The target is a bacterial DUF192 domain-containing protein.

Target sequence: MVGTSGDYLVAFNRSRQREIAAKVLKAEDYQSRSQGLLGKGAMDPQEGLWIIPCPMIHTFFMKFAIDVLFLNRDLKVVRVMENLRPWRLSPWVFKAHSVLELAAGTVGGLTCVGDQIEIR

Starting nanobody, numbered sequentially rather than by an antibody scheme: QVKLEESGGGLVQAGGSLRLSCAASGRTISGDTLGWFRQTPGKERELVAAISPIGGFTHYADSVKGRFTISRDNAKSTVYLQMNSLKPEDTAVYYCAANSMAEGKQYWGPGTQVTVSS

In silico complex, binder last:
């Protein structure tokens, strides 16, 4: 049984006053954090997965590329990866406390390291 | 809880090789991502290499790609870093690390010094 689909969060870039994604799901238990985006066929531009705690990710068995924001405990961006292709292990970002996985192209150079994120 | 302890550091001439080992105790680490970081005085700790718990997938810093190889032996609760073609720039304290998905925690060893002389 897959997690929740009716209780979306919105990811917002406070530094840029821009919405990042409006259909964000939170993964914070072991099962959902381990599952990640596995089994998903595609990701719509407004979708996101916020995985907490999480300092690194992989894309093994995924079918599409993603954009990734690595966030510290204050939800400040400490690393950005755009267009992370399937079958990769991300860097281990030890200062990150969580990650926000987004459809490839969502970041588009508009969210940068140091930006303050809000997920509500 | 997991306790990590590095070994195999030391002094080596440029062009030489070293093999670092990191032994884990306290629990099994077969489910953890394992890795090596390094730090020079006055700089931030940087990732050197990481290896997944399943499938042996790896990530290397660009500065070490092709020269360093990370591996793991889950039966011995050990992660290794084979460092070949060493350069003076590789001089640093090397830290073993484990990322526990189950606990949501990162664990660190105390570090081992590697010094590469020209």
């Amino acid at each position: 049984m897959v997690g929740t689909s009716g209780d979306y969060l919105v990811a917002f870039n406070r530094s840029r006053q821009r919405e990042i994604a409006a259909k964000v799901l939170k993964a914070e238990d072991y099962q959902s954090r381990s599952q990640g985006l596995l089994g998903k066929g595609a990701m719509d531009p407004q979708e996101g997965l916020w995985i907490i705690p999480c300092p690194m990710i992989h894309t093994f068995f995924m079918k599409f590329a993603i954009d990734v924001l690595f966030l510290n405990r204050d939800l400040k961006v400490v690393r950005v990866m755009e267009n992370l292709r399937p079958w990769r292990l991300s860097p281990w970002v030890f200062k990150a406390h969580s990650v926000l996985e987004l459809a490839a192209g969502t970041v588009g150079g508009l969210t940068c390291v140091g930006d303050q994120i809000e997920i509500r | 809880q997991v306790k990590l302890e590095e070994s195999g550091g030391g002094l080596v001439q440029a062009g030489g090789s070293l093999r670092l080992s990191c032994a884990a105790s306290g629990r099994t680490i077969s489910g953890d991502t394992l890795g090596w970081f390094r730090q020079t005085p006055g700089k931030e700790r940087e990732l050197v290499a990481a290896i997944s718990p399943i499938g042996g997938f790896t990530h290397y810093a660009d500065s070490v790609k092709g020269r360093f190889t990370i591996s793991r032996d889950n039966a011995k609760s050990t992660v290794y870093l084979q460092m070949n073609s060493l350069k003076p720039e590789d001089t640093a304290v090397y830290y073993c690390a484990a990322n526990s998905m189950a606990e949501g925690k990162q664990y660190w060893g105390p570090g081992t010094q590697v010094t590469v002389s020209s």

All structures here are computed rather than measured, so every effect on binding is a prediction.

## Trial 1: A102R

The first edit, A102R, replaces a CDR3 alanine that rests against Y30 in a target helix. The predicted effect on binding is positive, and the variant becomes the current lead. The arginine keeps the same partner, and its longer side chain may cover more of the tyrosine ring.

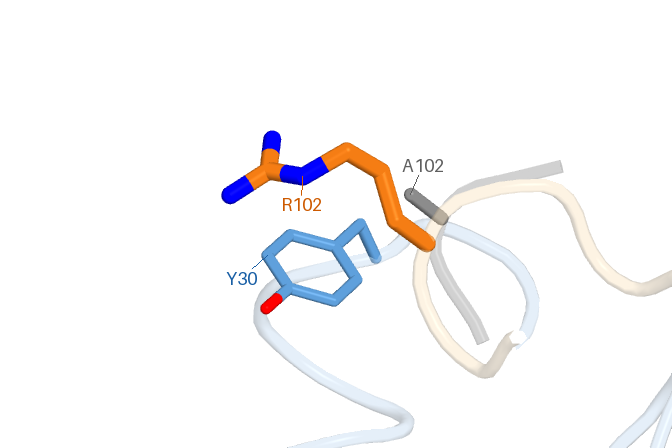
A102R beside the target's Y30, with the old side chain in gray, the new one in orange and target residues in blue. Dashes in these pictures mark polar contacts in a single prediction; the text counts only contacts that most of the models share.

## Trial 2: T33D, T58D and A97D

This trial combines T33D in CDR1, T58D in CDR2 and A97D in CDR3. On the target, the binder's T33 contacts M56 and W92, T58 grazes L89, and A97 lies against W92. Set against the current lead, the variant is predicted to bind far more weakly and is dropped. No reliable pose emerges. Burying carboxylates against hydrophobic residues is probably costly, although no single edit can be blamed.

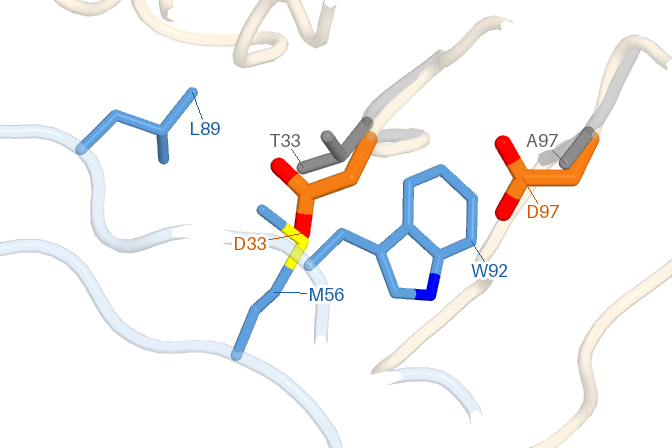
T33D and A97D, laid onto the earlier design's pose, with the target's M56, L89 and W92.

## Trial 3: F57V

F57V changes a CDR2 phenylalanine that sits against the target's loop residues F60 and W87. The modelled grip on the target loosens sharply, so F57 stays. The variant cannot be placed with confidence, which leaves the cause uncertain. Valine branches close to the backbone, and that shape may suit this position poorly.

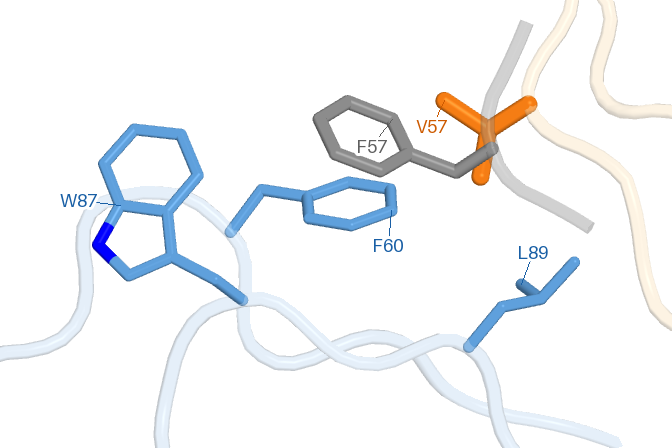
F57V with the target's F60, W87 and L89.

## Trial 4: F57Y

F57Y adds a hydroxyl to the same ring, which lies against the target's F60 and W87. The variant is predicted to perform worse than the current lead and is set aside. Tyrosine retains F60 but loses W87, perhaps because accommodating the polar hydroxyl shifts the ring.

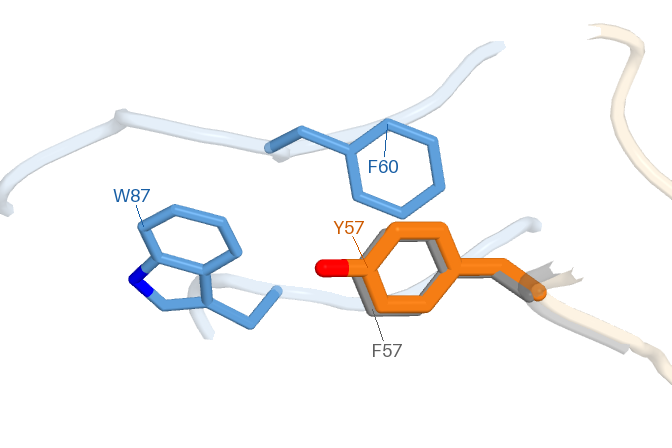
F57Y with the target's F60 and W87.

## Trial 5: N99Y

In CDR3, N99 contacts the target's loop residues P55 and W92. If we introduce N99Y, we see tighter predicted binding, and the edit is carried forward. Tyrosine keeps both neighbors and also reaches the target's M56. A broad ring probably fills this hydrophobic patch better than a small polar amide does.

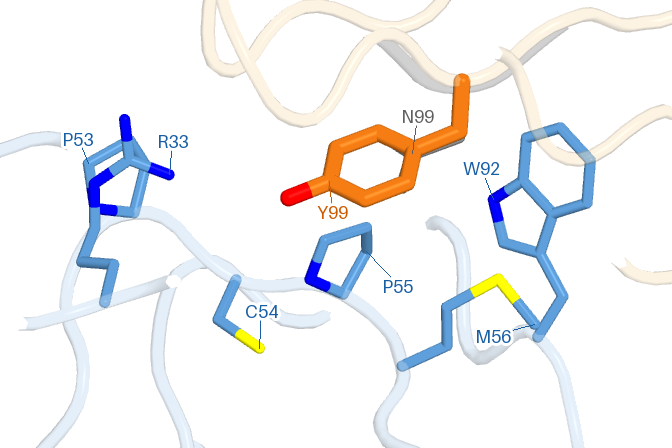
N99Y with target residues including P55, M56 and W92.

## Trial 6: Y99K

Y99K puts a lysine in place of the tyrosine that lies against the target's P55, M56 and W92. The edit is expected to weaken binding greatly, and Y99 is retained. The model offers no dependable pose. A likely explanation is that lysine gives up the ring's packing while bringing a positive charge to a nonpolar patch near the target's R33.

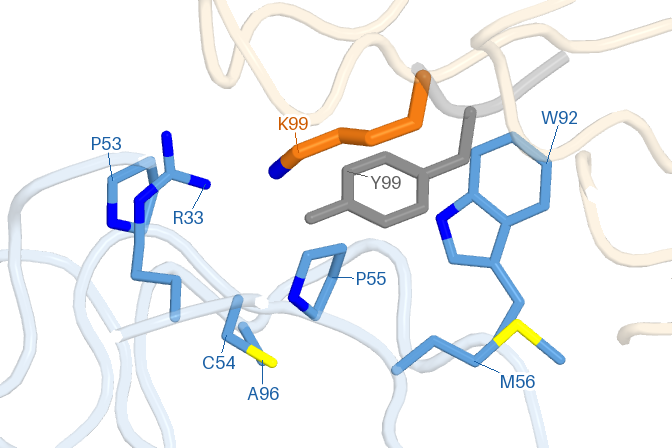
Y99K with target residues including R33, P55, M56 and W92.

## Trial 7: F57I, A98V and R102T

F57I in CDR2 is joined by A98V and R102T in CDR3. The binder's F57 contacts the target's F60 and W87, A98 only brushes W92, and R102 rests on Y30. The combined effect on predicted binding is strongly negative, and none of the edits is kept.

On the target, I57 holds F60 but loses W87, V98 still only brushes W92, and T102 just skims Y30 and R33. The binder's H59 gains packing against L89. Branching at position 57 and the thinner contact with Y30 are both plausible causes, but this trial cannot separate them.

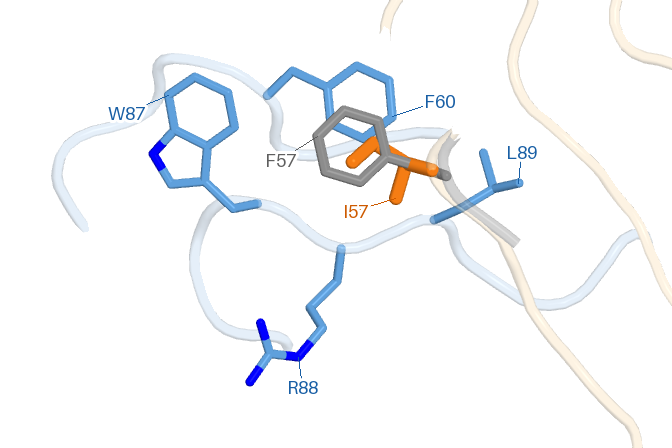
F57I with the target's F60, W87, R88 and L89.

## Trial 8: S52Y, G55F and H59L

S52Y, G55F and H59L all fall in CDR2. The binder's S52 touches the target's F60, and G55 has no consistent partner. Its H59 hydrogen-bonds to the backbone of the target's L89 and lies against S90 and P91. Compared with the current lead, the variant shows superior predicted binding, and all three edits are carried forward.

Y52 now meets the target's M56 and L89 and hydrogen-bonds to the backbone of S90. The binder's F55 reaches the target's F61, while L59 gives up the histidine's hydrogen bond and settles against L89 and P91. Elsewhere, the binder's Y99 gains a hydrogen bond to the target's R33, and F57 loses touch with W87. Broader hydrophobic coverage of the target's loops probably explains the gain, which belongs to the edits as a group.

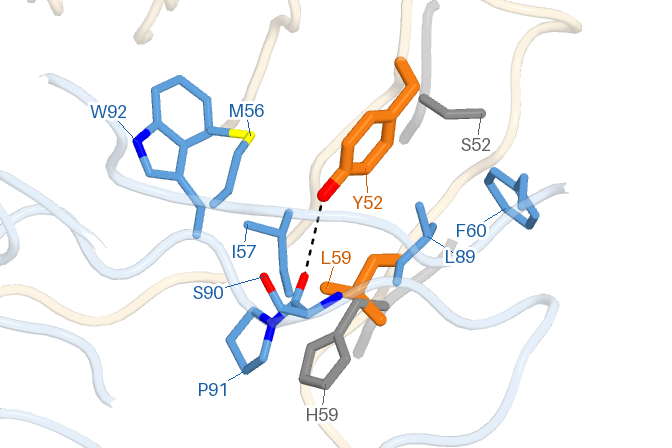
H59L and S52Y with target residues including M56, F60, L89, S90 and P91.

## Trial 9: T28S

T28S removes a methyl group from a CDR1 residue with no lasting target contact. The predicted grip neither tightens nor loosens appreciably, and the current lead stands. Serine also stays clear of the target, which presumably explains why the edit matters so little.

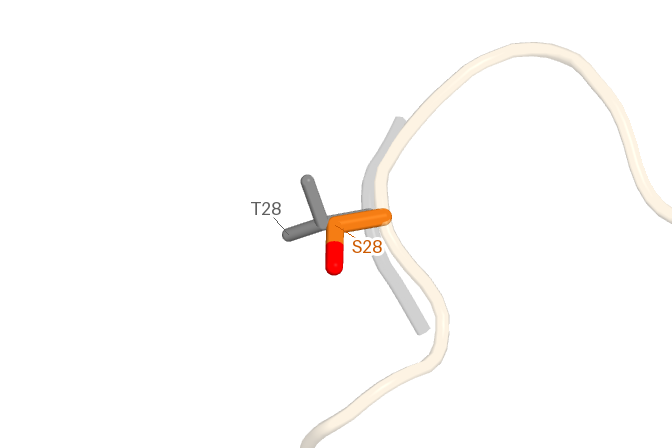
T28S, with no target residue close enough to be drawn.

## Trial 10: Y52R

Y52R replaces the CDR2 tyrosine that contacts the target's M56 and L89 and hydrogen-bonds to the S90 backbone. In the prediction, the variant performs far worse than the current lead, so Y52 stays. Arginine retains only L89. Placing a charged group between hydrophobic loop residues is likely to be the main cost.

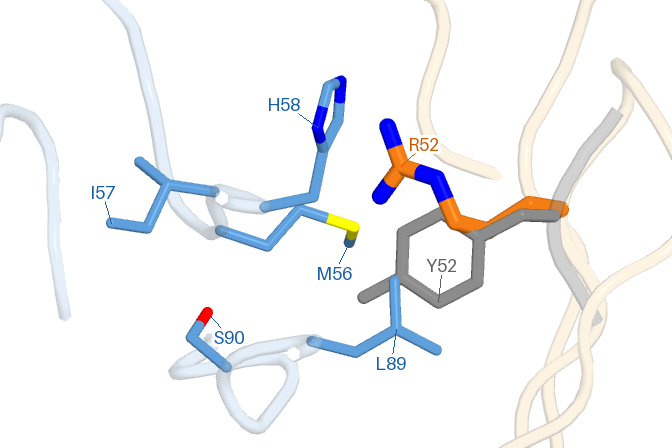
Y52R with target residues including M56, L89 and S90.

## Trial 11: Y99D

The binder's Y99 now hydrogen-bonds to the target's R33 as well as contacting P55, M56 and W92. Introducing Y99D gives much looser predicted binding, and the edit is discarded.

Aspartate keeps the target's M56 and W92 but loses P55 and the bond to R33. The binder's Q106 also loses its hydrogen bonds to W92 and the F94 backbone, along with its packing on F94, although framework E44 gains packing against the target's K95. Since lysine also fares badly here, the site appears to favor a neutral ring over either charge.

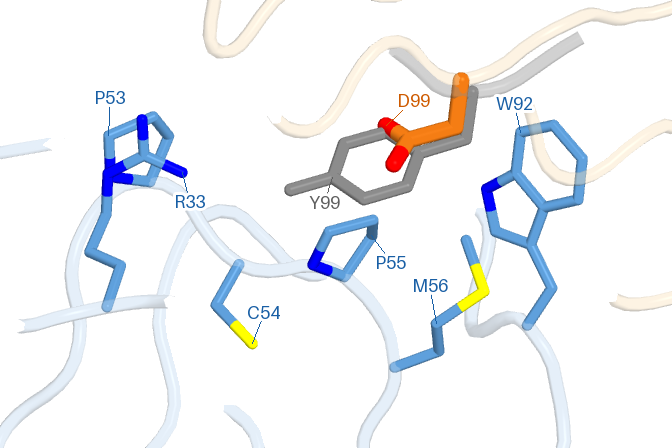
Y99D with target residues including R33, P55, M56 and W92.

## Trial 12: T58S

T58S trims a CDR2 threonine that makes only glancing contact with the target's L89. The edit is expected to leave binding about as it is, and it is not adopted. Serine has no regular target contact, suggesting that the threonine's light touch contributes little.

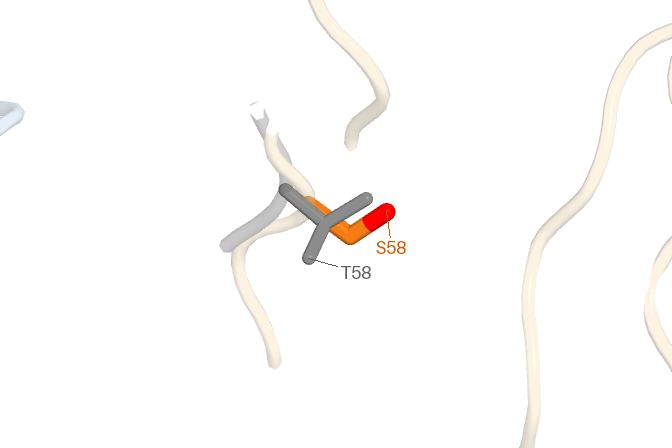
T58S, with no target residue near enough to be shown.

## Trial 13: Y52I

Y52I exchanges the ring that meets the target's M56, L89 and S90 backbone for an aliphatic side chain. The predicted effect on binding is roughly neutral, and the current lead is unchanged. Isoleucine loses M56 and the hydrogen bond, keeps L89 and picks up F60. The binder's I54 also gains the target's H58, while M101 loses packing against R33. One set of nonpolar contacts apparently substitutes for another.

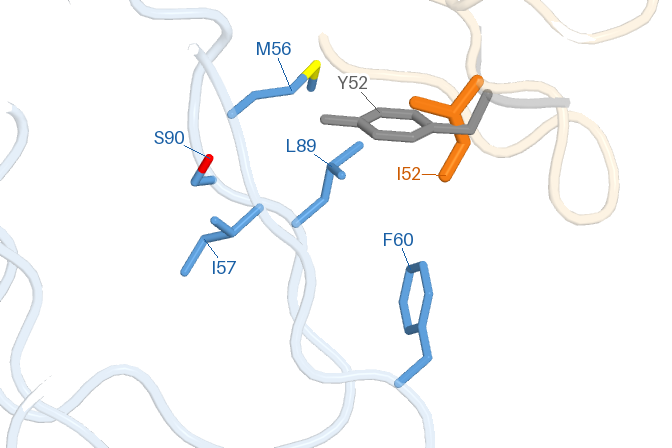
Y52I with target residues including M56, F60, L89 and S90.

## Trial 14: L59Y

L59Y enlarges the CDR2 leucine that lies against the target's L89 and P91. Set against the current lead, the variant is essentially indistinguishable in predicted binding, and L59 remains. Tyrosine contacts P91 alone. Aromatic rings often pack well on proline, which may offset the loss of L89.

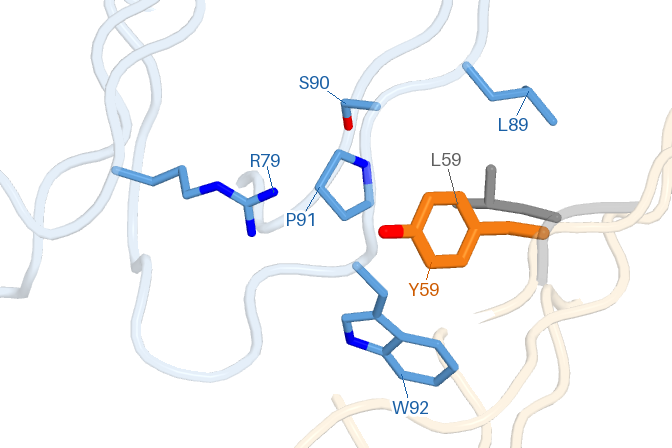
L59Y with target residues including L89, P91 and W92.

## Trial 15: Y52S, F57I and R102I

This trial combines Y52S and F57I in CDR2 with R102I in CDR3. On the target, the binder's Y52 engages M56, L89 and the S90 backbone, F57 contacts F60, and R102 contacts Y30. The computed grip loosens greatly, and the variant is dropped.

S52 touches the target's F60 and L89 but loses M56 and the hydrogen bond, while I57 and I102 keep their predecessors' partners. The binder's F55 gains the target's F60, and Y99 loses its bond to R33. Reduced bulk at position 52 and branching at 57 may both contribute, but no edit is isolated.

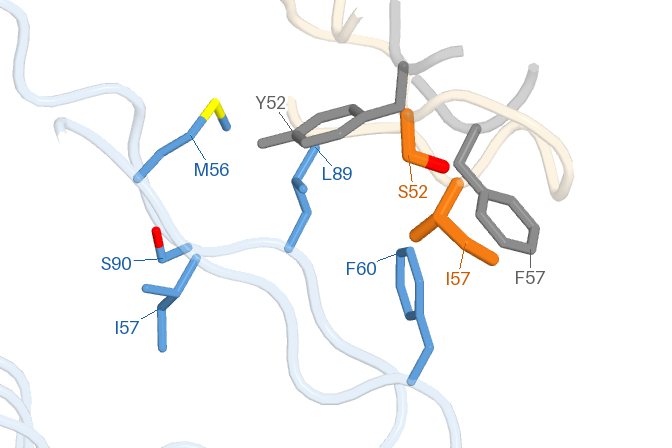
Y52S and F57I with target residues including M56, F60, L89 and S90.

## Trial 16: Y52F

Y52F removes only the hydroxyl from the tyrosine that packs against the target's M56 and L89 and bonds to the S90 backbone. The variant is predicted to perform on par with the current lead, which is retained. Phenylalanine keeps M56 and L89 without the hydrogen bond, and the binder's F55 loses the target's F61. As with isoleucine, hydrophobic packing seems to matter more here than the bond.

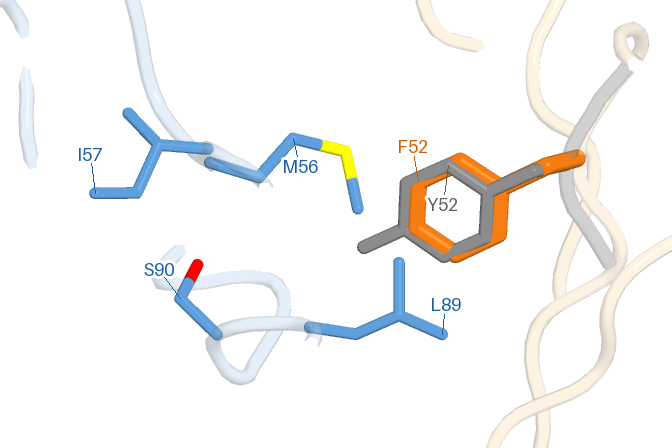
Y52F with the target's M56, I57, L89 and S90.

## Trial 17: F57A

F57A reduces to a methyl group the CDR2 side chain that now contacts only the target's F60. If we introduce it, we see tighter predicted binding, and the variant becomes the current lead.

Alanine keeps the target's F60 and adds L89. The binder's I54 gains the target's H58 and F60, and F55 also reaches F60. Removing the ring probably lets the remodelled CDR2 settle closer, without the branching of valine or isoleucine. Alanine is tried only after the edits of trial 8, so its benefit may depend on them.

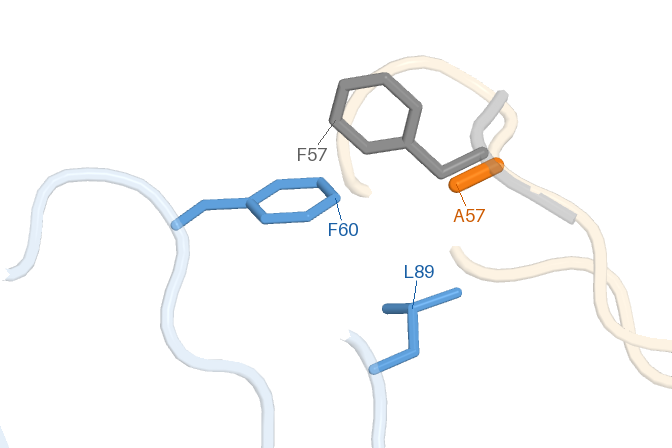
F57A with the target's F60 and L89.

## What the target wants from a binder

The best design overall carries S52Y, G55F, F57A, H59L, N99Y and A102R. It is predicted to bind far better than the starting nanobody, and its interface is modelled with confidence.

Final sequence: QVKLEESGGGLVQAGGSLRLSCAASGRTISGDTLGWFRQTPGKERELVAAIYPIFGATLYADSVKGRFTISRDNAKSTVYLQMNSLKPEDTAVYYCAAYSMREGKQYWGPGTQVTVSS

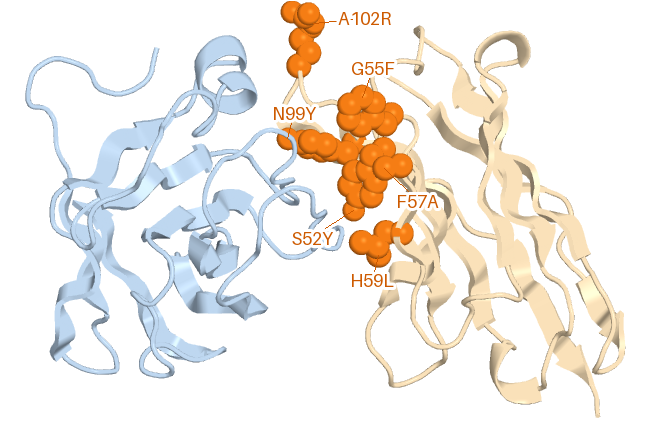
The final complex, with the target in pale blue, the binder in pale orange and the side chains that differ from the start as orange spheres.

The predictions favor broad, largely nonpolar coverage of the target's loops. The target's W92 and F94 are enclosed by the binder's T33, F37, R45, L47, A97, Y99, Q106 and W108, with hydrogen bonds from Q106 and a nearby salt bridge from E44 to the target's K95. Most of these positions are never varied alone, so their role is inferred from contacts.

In CDR3, the predictions favor tyrosine at 99, against the target's P55, M56 and W92. They prefer arginine to alanine at 102, where it joins M101 against the target's Y30. In CDR2, position 52 suits a sizeable hydrophobic residue, with tyrosine, phenylalanine and isoleucine about equal, and 59 accepts leucine or tyrosine. Alanine is favored at 57 when the binder's I54 and F55 can cover the target's H58, F60 and F61. Serine at 28 or 58 makes little predicted difference.

The predictions disfavor arginine at 52, lysine or aspartate at 99, and aspartates introduced together at 33, 58 and 97. At 57 they disfavor valine and, less strongly, tyrosine. Isoleucine there is also suspect, although it appears only alongside other edits.